Client: Start me off with the two molecules. The target is a DUF4160 domain-containing protein from Cyanophyceae, and the binder is a nanobody, numbered straight along its chain.
Target sequence: MPLVLKDQKRNLYVYIYPNDHEPSHVHVFVGRKKSWDQGNIKISLGDNENAPEIIIVDPNIETKLIKEALLLIANNQDLLLEKWRSIHDKKEMDDGGSDG
Starting binder sequence: QVQLQESGGGLVQPGGSLRLSCAASGSISRYILIGWYRQAPGKQREPVAISTRDGSTDYAEPVKGRFTISRDNAQNKVYLQMNSLKPEDTAVYYCWLLRRDGGSQSWGQGTQVTVSS

Here is the predicted structure of the unmutated complex.
Amino acid sequence: MPLVLKDQKRNLYVYIYPNDHEPSHVHVFVGRKKSWDQGNIKISLGDNENAPEIIIVDPNIETKLIKEALLLIANNQDLLLEKWRSIHDKKEMDDGGSDG
Amino acid sequence: QVQLQESGGGLVQPGGSLRLSCAASGSISRYILIGWYRQAPGKQREPVAISTRDGSTDYAEPVKGRFTISRDNAQNKVYLQMNSLKPEDTAVYYCWLLRRDGGSQSWGQGTQVTVSS
């Protein structure tokens, strides 16, 4: 699971999962992810016309951290959209699989 | 659910100030976050100022120290005081509220702020 961005001061860690579907989104964890059921915030990345938006907030995540996560994603929207495309645009990288 | 209406935008000289208001059609006390977003020409819409229900605030870096979000829960209003305005603050500004369950968000229609000599 690639960690794509971190804010150590706020203990926030941002992940893009290769198997996730559109719309483009990230998962923000309080602390590094250590288990699959760890609470997190799912935030859509938006696009050139739309801000990142909260999709789901797991229970017990402090509201202050939700606010800080939104700002972190918004301040890094272009970078995160680029990383999403790099992870999920495998069709443009497929030129026939010549090794096989 | 609630309807939001912004006011207070307009044309202002660099270094000037504006106070934006957002009137909500119902109680804002149920919303876990309140805030202001902006969208400048040719740029993504971005959060500018966000406040929790208990009054914890955070601001985008370009506006820290110049902008102040506040609220009046009794009148269901949200405000943005904008000081020391710069041409790069020119944008449509949107009032925004978030409920925790299902990520439900309410948006205003926006108010234009233009900072020009």
């Amino acid at each position: 699971m690639p960690l794509v961005l971190k804010d150590q001061k706020r203990n926030l860690y941002v992940y893009i999962y290769p198997n996730d579907h559109e719309p483009s989104h990230v998962h923000v964890f309080v602390g590094r992810k250590k288990s699959w059921d760890q609470g997190n915030i799912k935030i859509s990345l938006g696009d050139n016309e739309n801000a990142p938006e909260i999709i789901i907030v797991d229970p017990n995540i402090e509201t202050k951290l939700i606010k800080e996560a939104l700002l972190l994603i918004a301040n890094n929207q272009d970078l995160l959209l680029e990383k999403w495309r790099s992870i999920h645009d495998k069709k443009e990288m497929d030129d026939g699989g010549s090794d096989g | 659910q609630v309807q939001l209406q912004e006011s207070g935008g307009g044309l202002v000289q660099p270094g000037g100030s504006l106070r934006l208001s957002c009137a909500a059609s119902g109680s804002i006390s149920r919303y876990i976050l309140i805030g202001w977003y902006r969208q400048a020409p040719g740029k993504q819409r971005e959060p500018v100022a966000i406040s929790t229900r208990d009054g914890s605030t955070d601001y985008a870096e370009p506006v820290k120290g110049r902008f102040t979000i506040s609220r009046d829960n009794a009148q269901n209003k949200v405000y943005l005081q904008m000081n020391s305005l710069k041409p790069e603050d020119t944008a449509v500004y949107y009032c925004w509220l978030l409920r925790r369950d299902g990520g439900s968000q309410s948006w205003g229609q926006g108010t234009q702020v233009t900072v020009s000599s």
How does the starting design sit?

Consultant: Not in any way I can trust. The prediction doesn't settle on one placement, so I can't assign contacts to its three binding loops, CDR1, CDR2 and CDR3. Every structure and every outcome we discuss is computed, not measured: each effect comes from comparing how a structure prediction model scores the interfaces. Whether any of these designs really binds is unknown. This starting design is our first baseline.

Client: The first candidate carries two edits, Asp58→His in CDR2 and Arg100→Glu in CDR3. Is binding to the target enhanced by the Asp58→His, Arg100→Glu variant?

Consultant: No, it is predicted to be diminished, so the baseline stands. One edit removes a negative charge and the other turns a positive charge negative. Neither residue has a reliably placed contact before or after, so the model can't say which edit does the harm, or how.

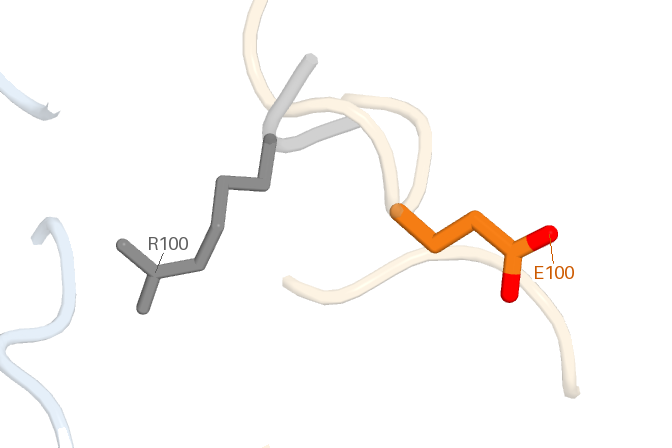
Close-up of Arg100→Glu, old side chain gray and new one orange, with the old binder laid onto the new pose; no target residue (these would be blue) is close enough to be drawn. Dashes in these pictures mark polar contacts in a single prediction; only those that persist from model to model count as bonds in the text.

Client: Take position 58 by itself, then. Before I put Asp58→Asn on the order sheet, tell me: does it hurt binding to the target?

Consultant: Yes, predicted binding suffers, and the baseline is unchanged. Asparagine is about the size of aspartate but has no charge. That is the chemical difference, but with no dependable pose on either side of the edit, I can't show that it is the cause.

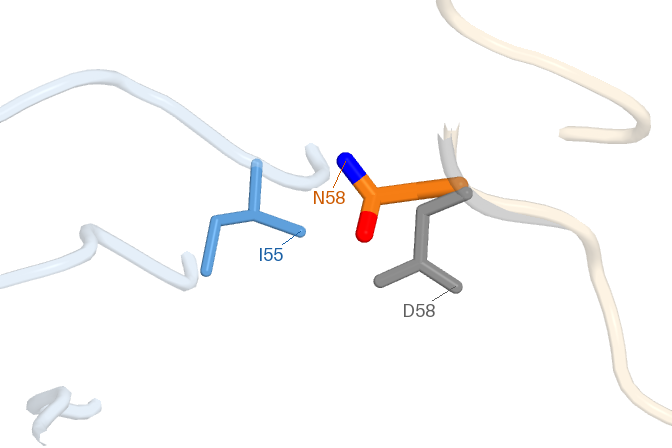
Close-up of Asp58→Asn, with the old binder laid onto the new pose and the target's Ile55 drawn.

Client: Ser56 is also in CDR2, small and polar. Can you tell me whether binding to the target gets worse or better with the Ser56→Ile variant?

Consultant: Worse, most likely, according to the prediction, and the edit is dropped. Isoleucine replaces a small polar side chain with a larger, water-shy one. Perhaps this spot has little use for a greasy group, but neither version is placed well enough to name a contact.

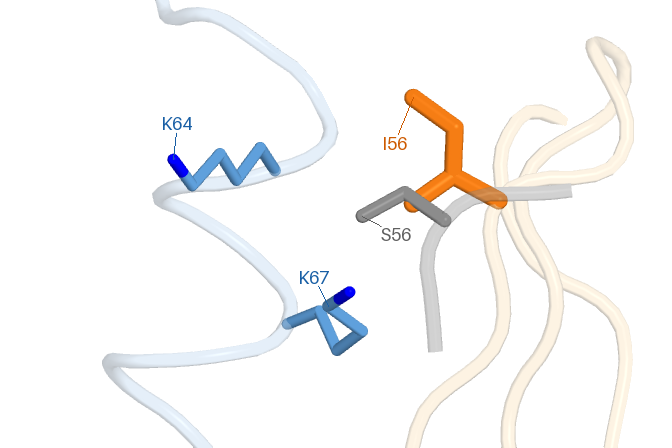
Close-up of Ser56→Ile, with the target's Lys64 and Lys67 drawn.

Client: Now CDR1. Arg30→Gly strips away a long, positively charged side chain. In which direction does it push binding?

Consultant: Nowhere; the prediction stays put, and the baseline is kept as it was. Glycine at 30 makes no lasting contact with the target, and the arginine it replaces had none we could trust. The likely reading is that this side chain isn't doing much for the interface.

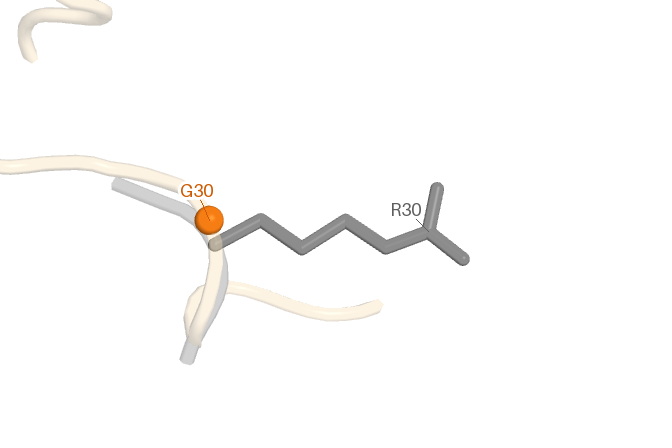
Close-up of Arg30→Gly; no target residue is close enough to be drawn.

Client: Back in CDR2, does Thr52→Ile weaken binding?

Consultant: Yes, it is predicted to, so threonine stays in the baseline. The two side chains are similar in shape, but isoleucine lacks threonine's hydroxyl. Losing that polar group may matter, though no reliable contact is available to confirm it.

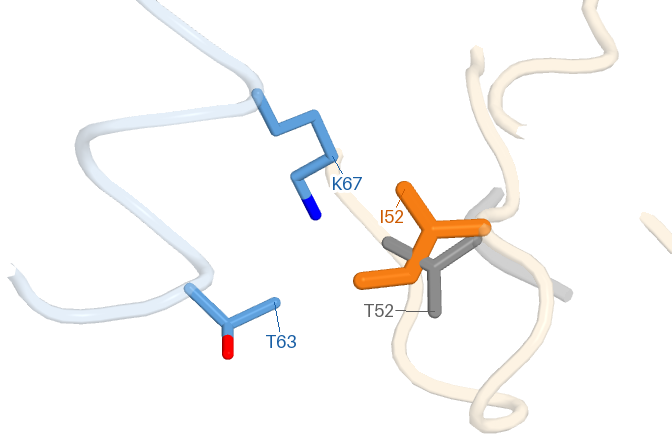
Close-up of Thr52→Ile, with the old binder laid onto the new pose and the target's Thr63 and Lys67 drawn.

Client: Leu33 closes CDR1. Phenylalanine is also hydrophobic, but bigger, flat and aromatic. Is binding to the target enhanced by the Leu33→Phe variant?

Consultant: No, it is predicted to be diminished, and leucine is retained. Since both residues are hydrophobic, the added bulk is a reasonable suspect. It stays a suspicion, because neither side chain has a confident position against the target.

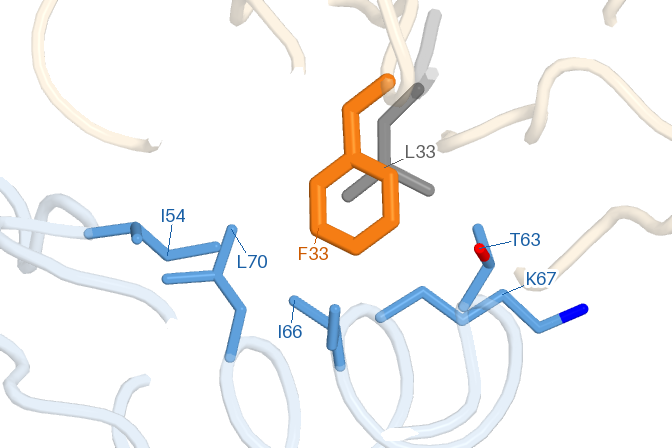
Close-up of Leu33→Phe, with the target's Ile54, Thr63, Ile66, Lys67 and Leu70 drawn.

Client: Position 56 again, this time with a negative charge. Before I put Ser56→Asp on the order sheet, tell me: does it hurt binding to the target?

Consultant: No, it actually helps, and by a large margin in the prediction. Asp56 joins the baseline. The serine had no trustworthy contact; the aspartate now lies against Lys64 and Lys67 on a target helix and forms salt bridges with both. Opposite charges attract, which probably explains the gain, even with the target's negative Glu68 close by.

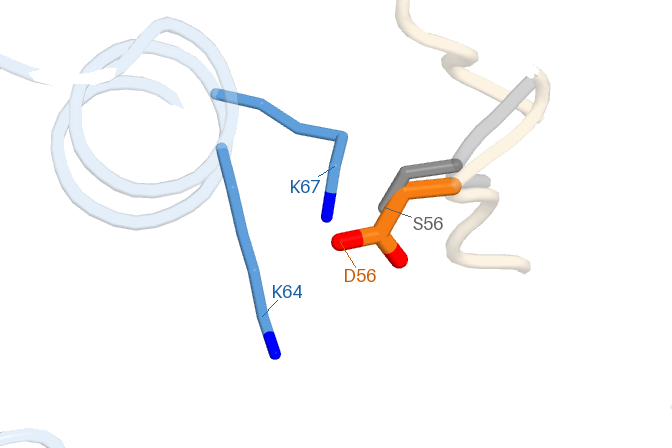
Close-up of Ser56→Asp, with the target's Lys64 and Lys67 drawn.

Client: With Asp56 in place, look at Ile32 in CDR1. Leucine has the same atoms, differently branched. Can you tell me whether binding to the target gets worse or better with the Ile32→Leu variant?

Consultant: Worse, most likely, and the predicted drop is large; the edit is rejected. In the baseline, Ile32 nestles against the target's Thr63. With leucine, the confident placement disappears. Polarity hardly changes, so I'd infer that side-chain shape matters here.

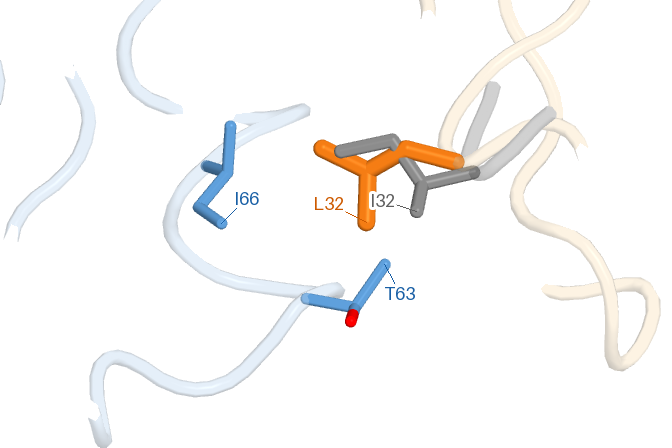
Close-up of Ile32→Leu, with the target's Thr63 and Ile66 drawn.

Client: Next, a pair: Ile32→Ala, which trims that side chain, and Gly102→Ser in CDR3. In which direction does the pair push binding?

Consultant: Sharply downward, by the prediction, and neither edit is kept. Ile32 had its contact with Thr63, while Gly102 only grazed the target's Ile55. Both placements become unreliable. Alanine offers less surface to pack with, a plausible cause, but the serine came along too, so the blame can't be divided.

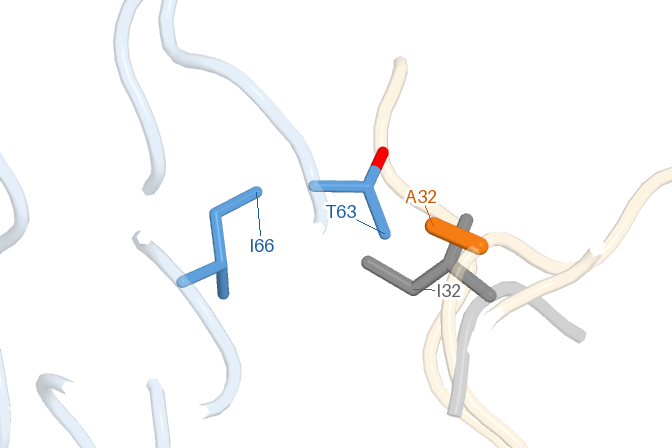
Close-up of Ile32→Ala, with the target's Thr63 and Ile66 drawn.

Client: Another pair: Arg30→Gly returns, now alongside Gly102→Val. Does this candidate weaken binding?

Consultant: No, the model expects it to strengthen binding, and both edits enter the baseline. The contacts don't readily explain it. Position 30 has no steady contact before or after, and Val102 loses even the glancing touch that glycine had on Ile55. What appears instead is packing between the binder's unedited Leu33 and the target's Thr63. Arg30→Gly was neutral alone in the starting design, but that doesn't prove the valine deserves the credit here.

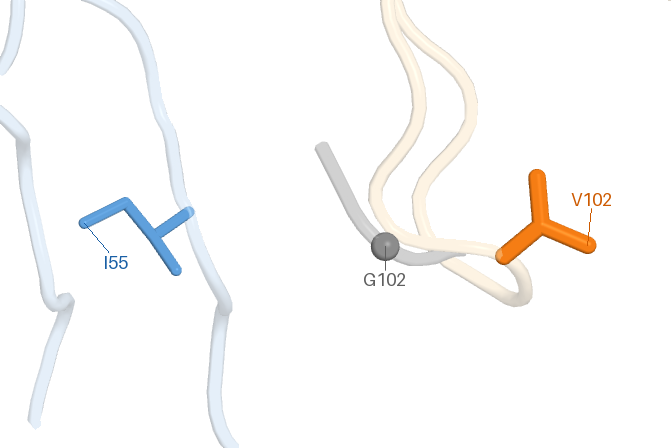
Close-up of Gly102→Val, with the target's Ile55 drawn.

Client: The baseline now holds Gly30, Asp56 and Val102. Let me retry an earlier edit on it. Is binding to the target enhanced by the Ile32→Leu variant?

Consultant: No, it is predicted to be greatly diminished, and isoleucine stays. Ile32 now lightly touches Thr63 and Ile66 on the target helix; leucine again leaves no dependable pose. The same shape argument fits, though such a light contact alone hardly accounts for so large a loss.

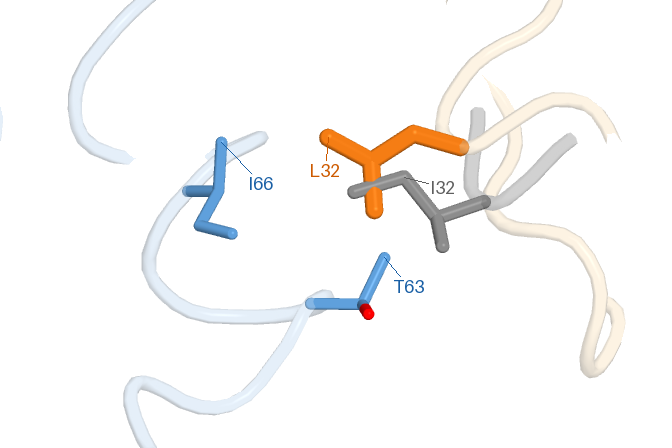
Close-up of Ile32→Leu in the updated baseline, with the target's Thr63 and Ile66 drawn.

Client: Position 58 has a readable pose now. Before I put Asp58→Ser on the order sheet, tell me: does it hurt binding to the target?

Consultant: No, it's essentially neutral in the prediction, and the baseline keeps aspartate. Asp58 forms a salt bridge with the target's Lys67 and packs on Leu71, but sits uncomfortably near Glu68, another negative charge. Serine gives up the salt bridge and the Leu71 contact, yet hydrogen-bonds to both Lys67 and Glu68. Those gains and losses may roughly cancel. That doesn't explain why asparagine did worse in the starting design.

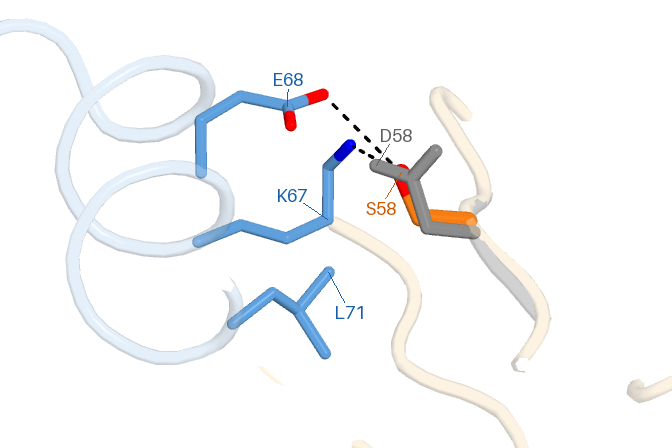
Close-up of Asp58→Ser, with the target's Lys67, Glu68 and Leu71 drawn.

Client: Two edits together: Ile50→Leu in CDR2 and Gly103→Asp in CDR3. Can you tell me whether binding to the target gets worse or better?

Consultant: Much worse, most likely, and both are discarded. Leu50 keeps the isoleucine's packing on Lys67 and Leu71 and even adds Leu70. At 103, glycine's light touch on the target's Ile54 and Ile55 vanishes, and the neighboring Gln105 loses its packing on Glu53. Leu33 gains Ile66, without rescuing the design. A charged aspartate is a poor match for those isoleucines, so it is the likelier culprit, but the pair doesn't isolate it.

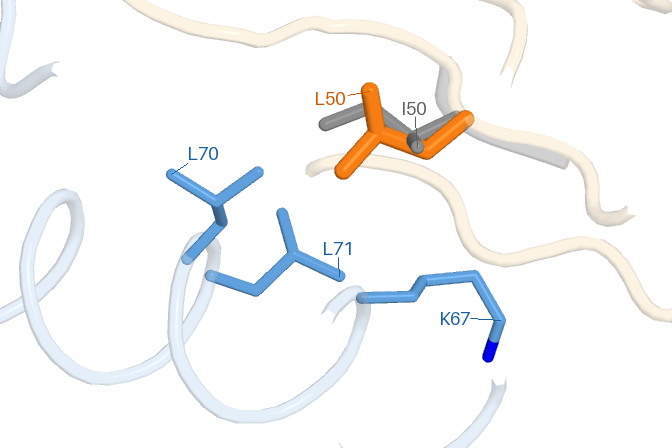
Close-up of Ile50→Leu, with the target's Lys67, Leu70 and Leu71 drawn.

Client: Now Ile32→Leu combined with Gln105→Arg, which puts a long positive side chain near the target's Glu53. In which direction does that push binding?

Consultant: Steeply downward, the model predicts, so the baseline holds. Ile32's light contacts with Thr63 and Ile66 and Gln105's packing on Glu53 all give way to an unreliable pose. Ile32→Leu was harmful alone in this same baseline, which could account for the loss; the arginine's own effect remains unknown.

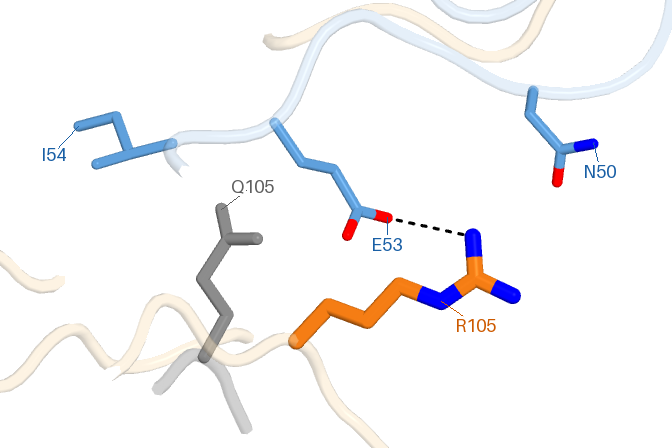
Close-up of Gln105→Arg, with the target's Asn50, Glu53 and Ile54 drawn.

Client: Try the shorter relative of glutamine at that position. Does Gln105→Asn weaken binding?

Consultant: No, it is predicted to strengthen it, and Asn105 is carried forward. Glutamine packed on Glu53. Asparagine keeps that contact, and its side chain adds a hydrogen bond to the backbone of the target's Ile54. That extra polar contact on the strand is the probable reason.

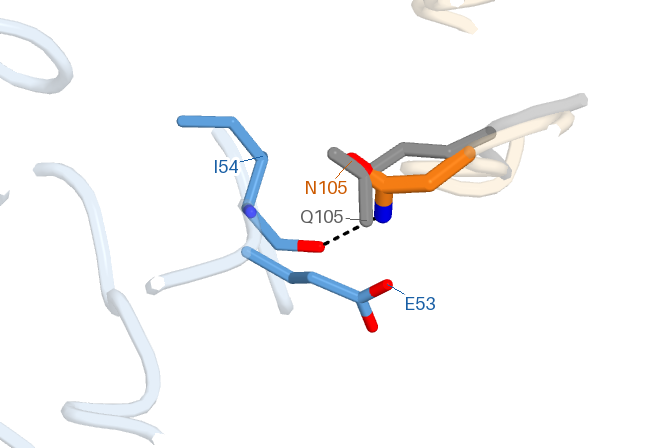
Close-up of Gln105→Asn, with the target's Glu53 and Ile54 drawn.

Client: Here are two removals at once: Leu33→Gly and Asp56→Ser. Is binding to the target enhanced by this variant?

Consultant: No, it is predicted to be far weaker, and the baseline is untouched. Leu33 packs on Thr63 and Lys67. Asp56 packs on Lys64, forms a salt bridge with Lys67, and also reaches Lys67 through a backbone hydrogen bond. After the edits, neither position can be placed with confidence. Losing a greasy contact and a charge partner together fits the drop, but their shares can't be separated.

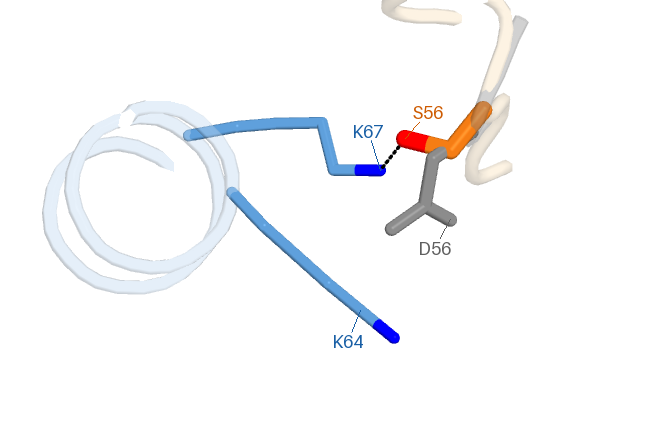
Close-up of Asp56→Ser, with the target's Lys64 and Lys67 drawn.

Client: Asp101 is in CDR3. Before I put Asp101→Pro on the order sheet, tell me: does it hurt binding to the target?

Consultant: Yes, predicted binding suffers, and aspartate remains. The contacts alone would suggest otherwise: Asp101 has no steady partner, whereas Pro101 brushes the target's Val57, and Gly103 gains a backbone-to-backbone hydrogen bond with Ile55. So they leave the loss unexplained. Extra contacts don't guarantee a better interface.

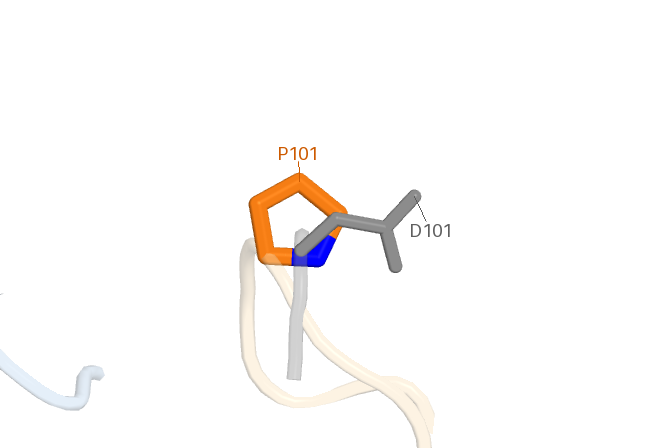
Close-up of Asp101→Pro; no target residue is close enough to be drawn.

Client: Return to Leu33 with another aromatic, this one carrying a hydroxyl. Can you tell me whether binding to the target gets worse or better with the Leu33→Tyr variant?

Consultant: Worse, most likely, by a large predicted margin, so leucine stays. Leu33's packing on Thr63 and Lys67 is replaced by a pose too uncertain to read. Tyrosine is bulkier, as phenylalanine was, so limited room at this spot is a fair inference.

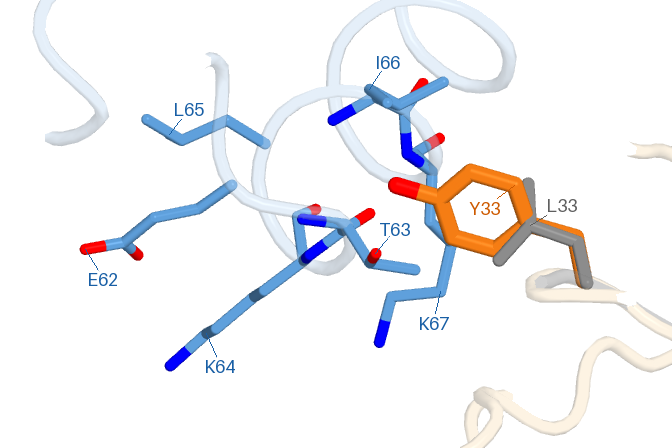
Close-up of Leu33→Tyr, the variant laid onto the earlier design's pose, with the target's Glu62, Thr63, Lys64, Leu65, Ile66 and Lys67 drawn.

Client: One more pair in CDR3: Gly103→Phe and Asn105→Gln. In which direction does it push binding?

Consultant: Downward, in the prediction, and neither is adopted. Phe103 swaps a light touch on Ile54 and Ile55 for packing on Ile56 and Val57. Gln105 still packs on Glu53 and hydrogen-bonds to it, but gives up the bond to Ile54's backbone. The binder's Trp107 also loses its hydrogen bond to Glu53. Those lost polar contacts may outweigh the new packing, though the two edits can't be judged separately.

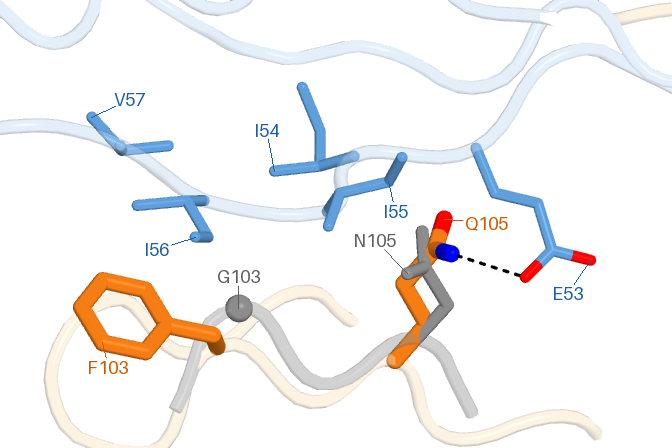
Close-up of Asn105→Gln and Gly103→Phe, with the target's Glu53, Ile54, Ile55, Ile56 and Val57 drawn.

Client: So which design comes out on top?

Consultant: The baseline carrying Arg30→Gly, Ser56→Asp, Gly102→Val and Gln105→Asn. It is predicted to be far better than the start, and its pose is now a confident one.
Final binder sequence: QVQLQESGGGLVQPGGSLRLSCAASGSISGYILIGWYRQAPGKQREPVAISTRDGDTDYAEPVKGRFTISRDNAQNKVYLQMNSLKPEDTAVYYCWLLRRDVGSNSWGQGTQVTVSS

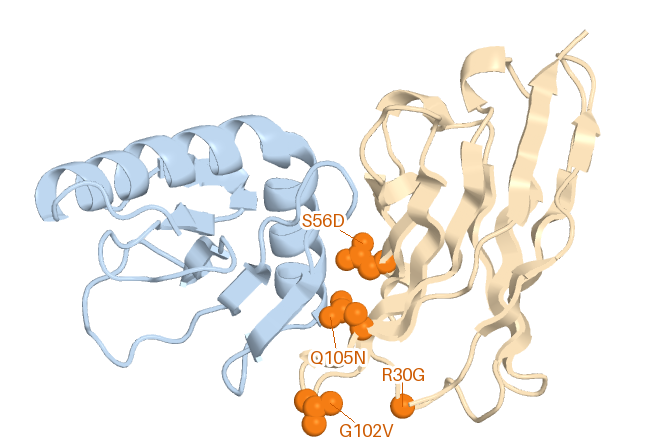
The whole final complex, target pale blue and binder pale orange, with the side chains that differ from the start as orange spheres.

Client: What does this target want from a binder?

Consultant: The predictions favor a binder that meets the helix around Thr63 to Leu71 with both grease and negative charge. Position 56 wants aspartate for Lys64 and Lys67; isoleucine did worse there. Position 58 can be aspartate or, in the improved design, serine. Position 32 favors isoleucine specifically, since leucine failed even alone. Position 33 favors leucine, with phenylalanine and tyrosine both best avoided. Ile50 packs on the helix too, though leucine there was tested only beside another edit.

Client: And the neighboring strand?

Consultant: It favors a compact polar side chain at 105, where asparagine reaches Ile54's backbone while resting on Glu53. Keeping glycine at 103 looks prudent: aspartate and phenylalanine both came with losses, but each in a pair. Leave Asp101 and Thr52 alone as well. In the final model, Arg100 hydrogen-bonds to the backbone of the target's Asp58 and Ile61, while Trp96 packs on Leu70 and Leu98 on Ile54. Those look worth preserving, although no edit tests Trp96 or Leu98, and Arg100 changed only alongside another residue.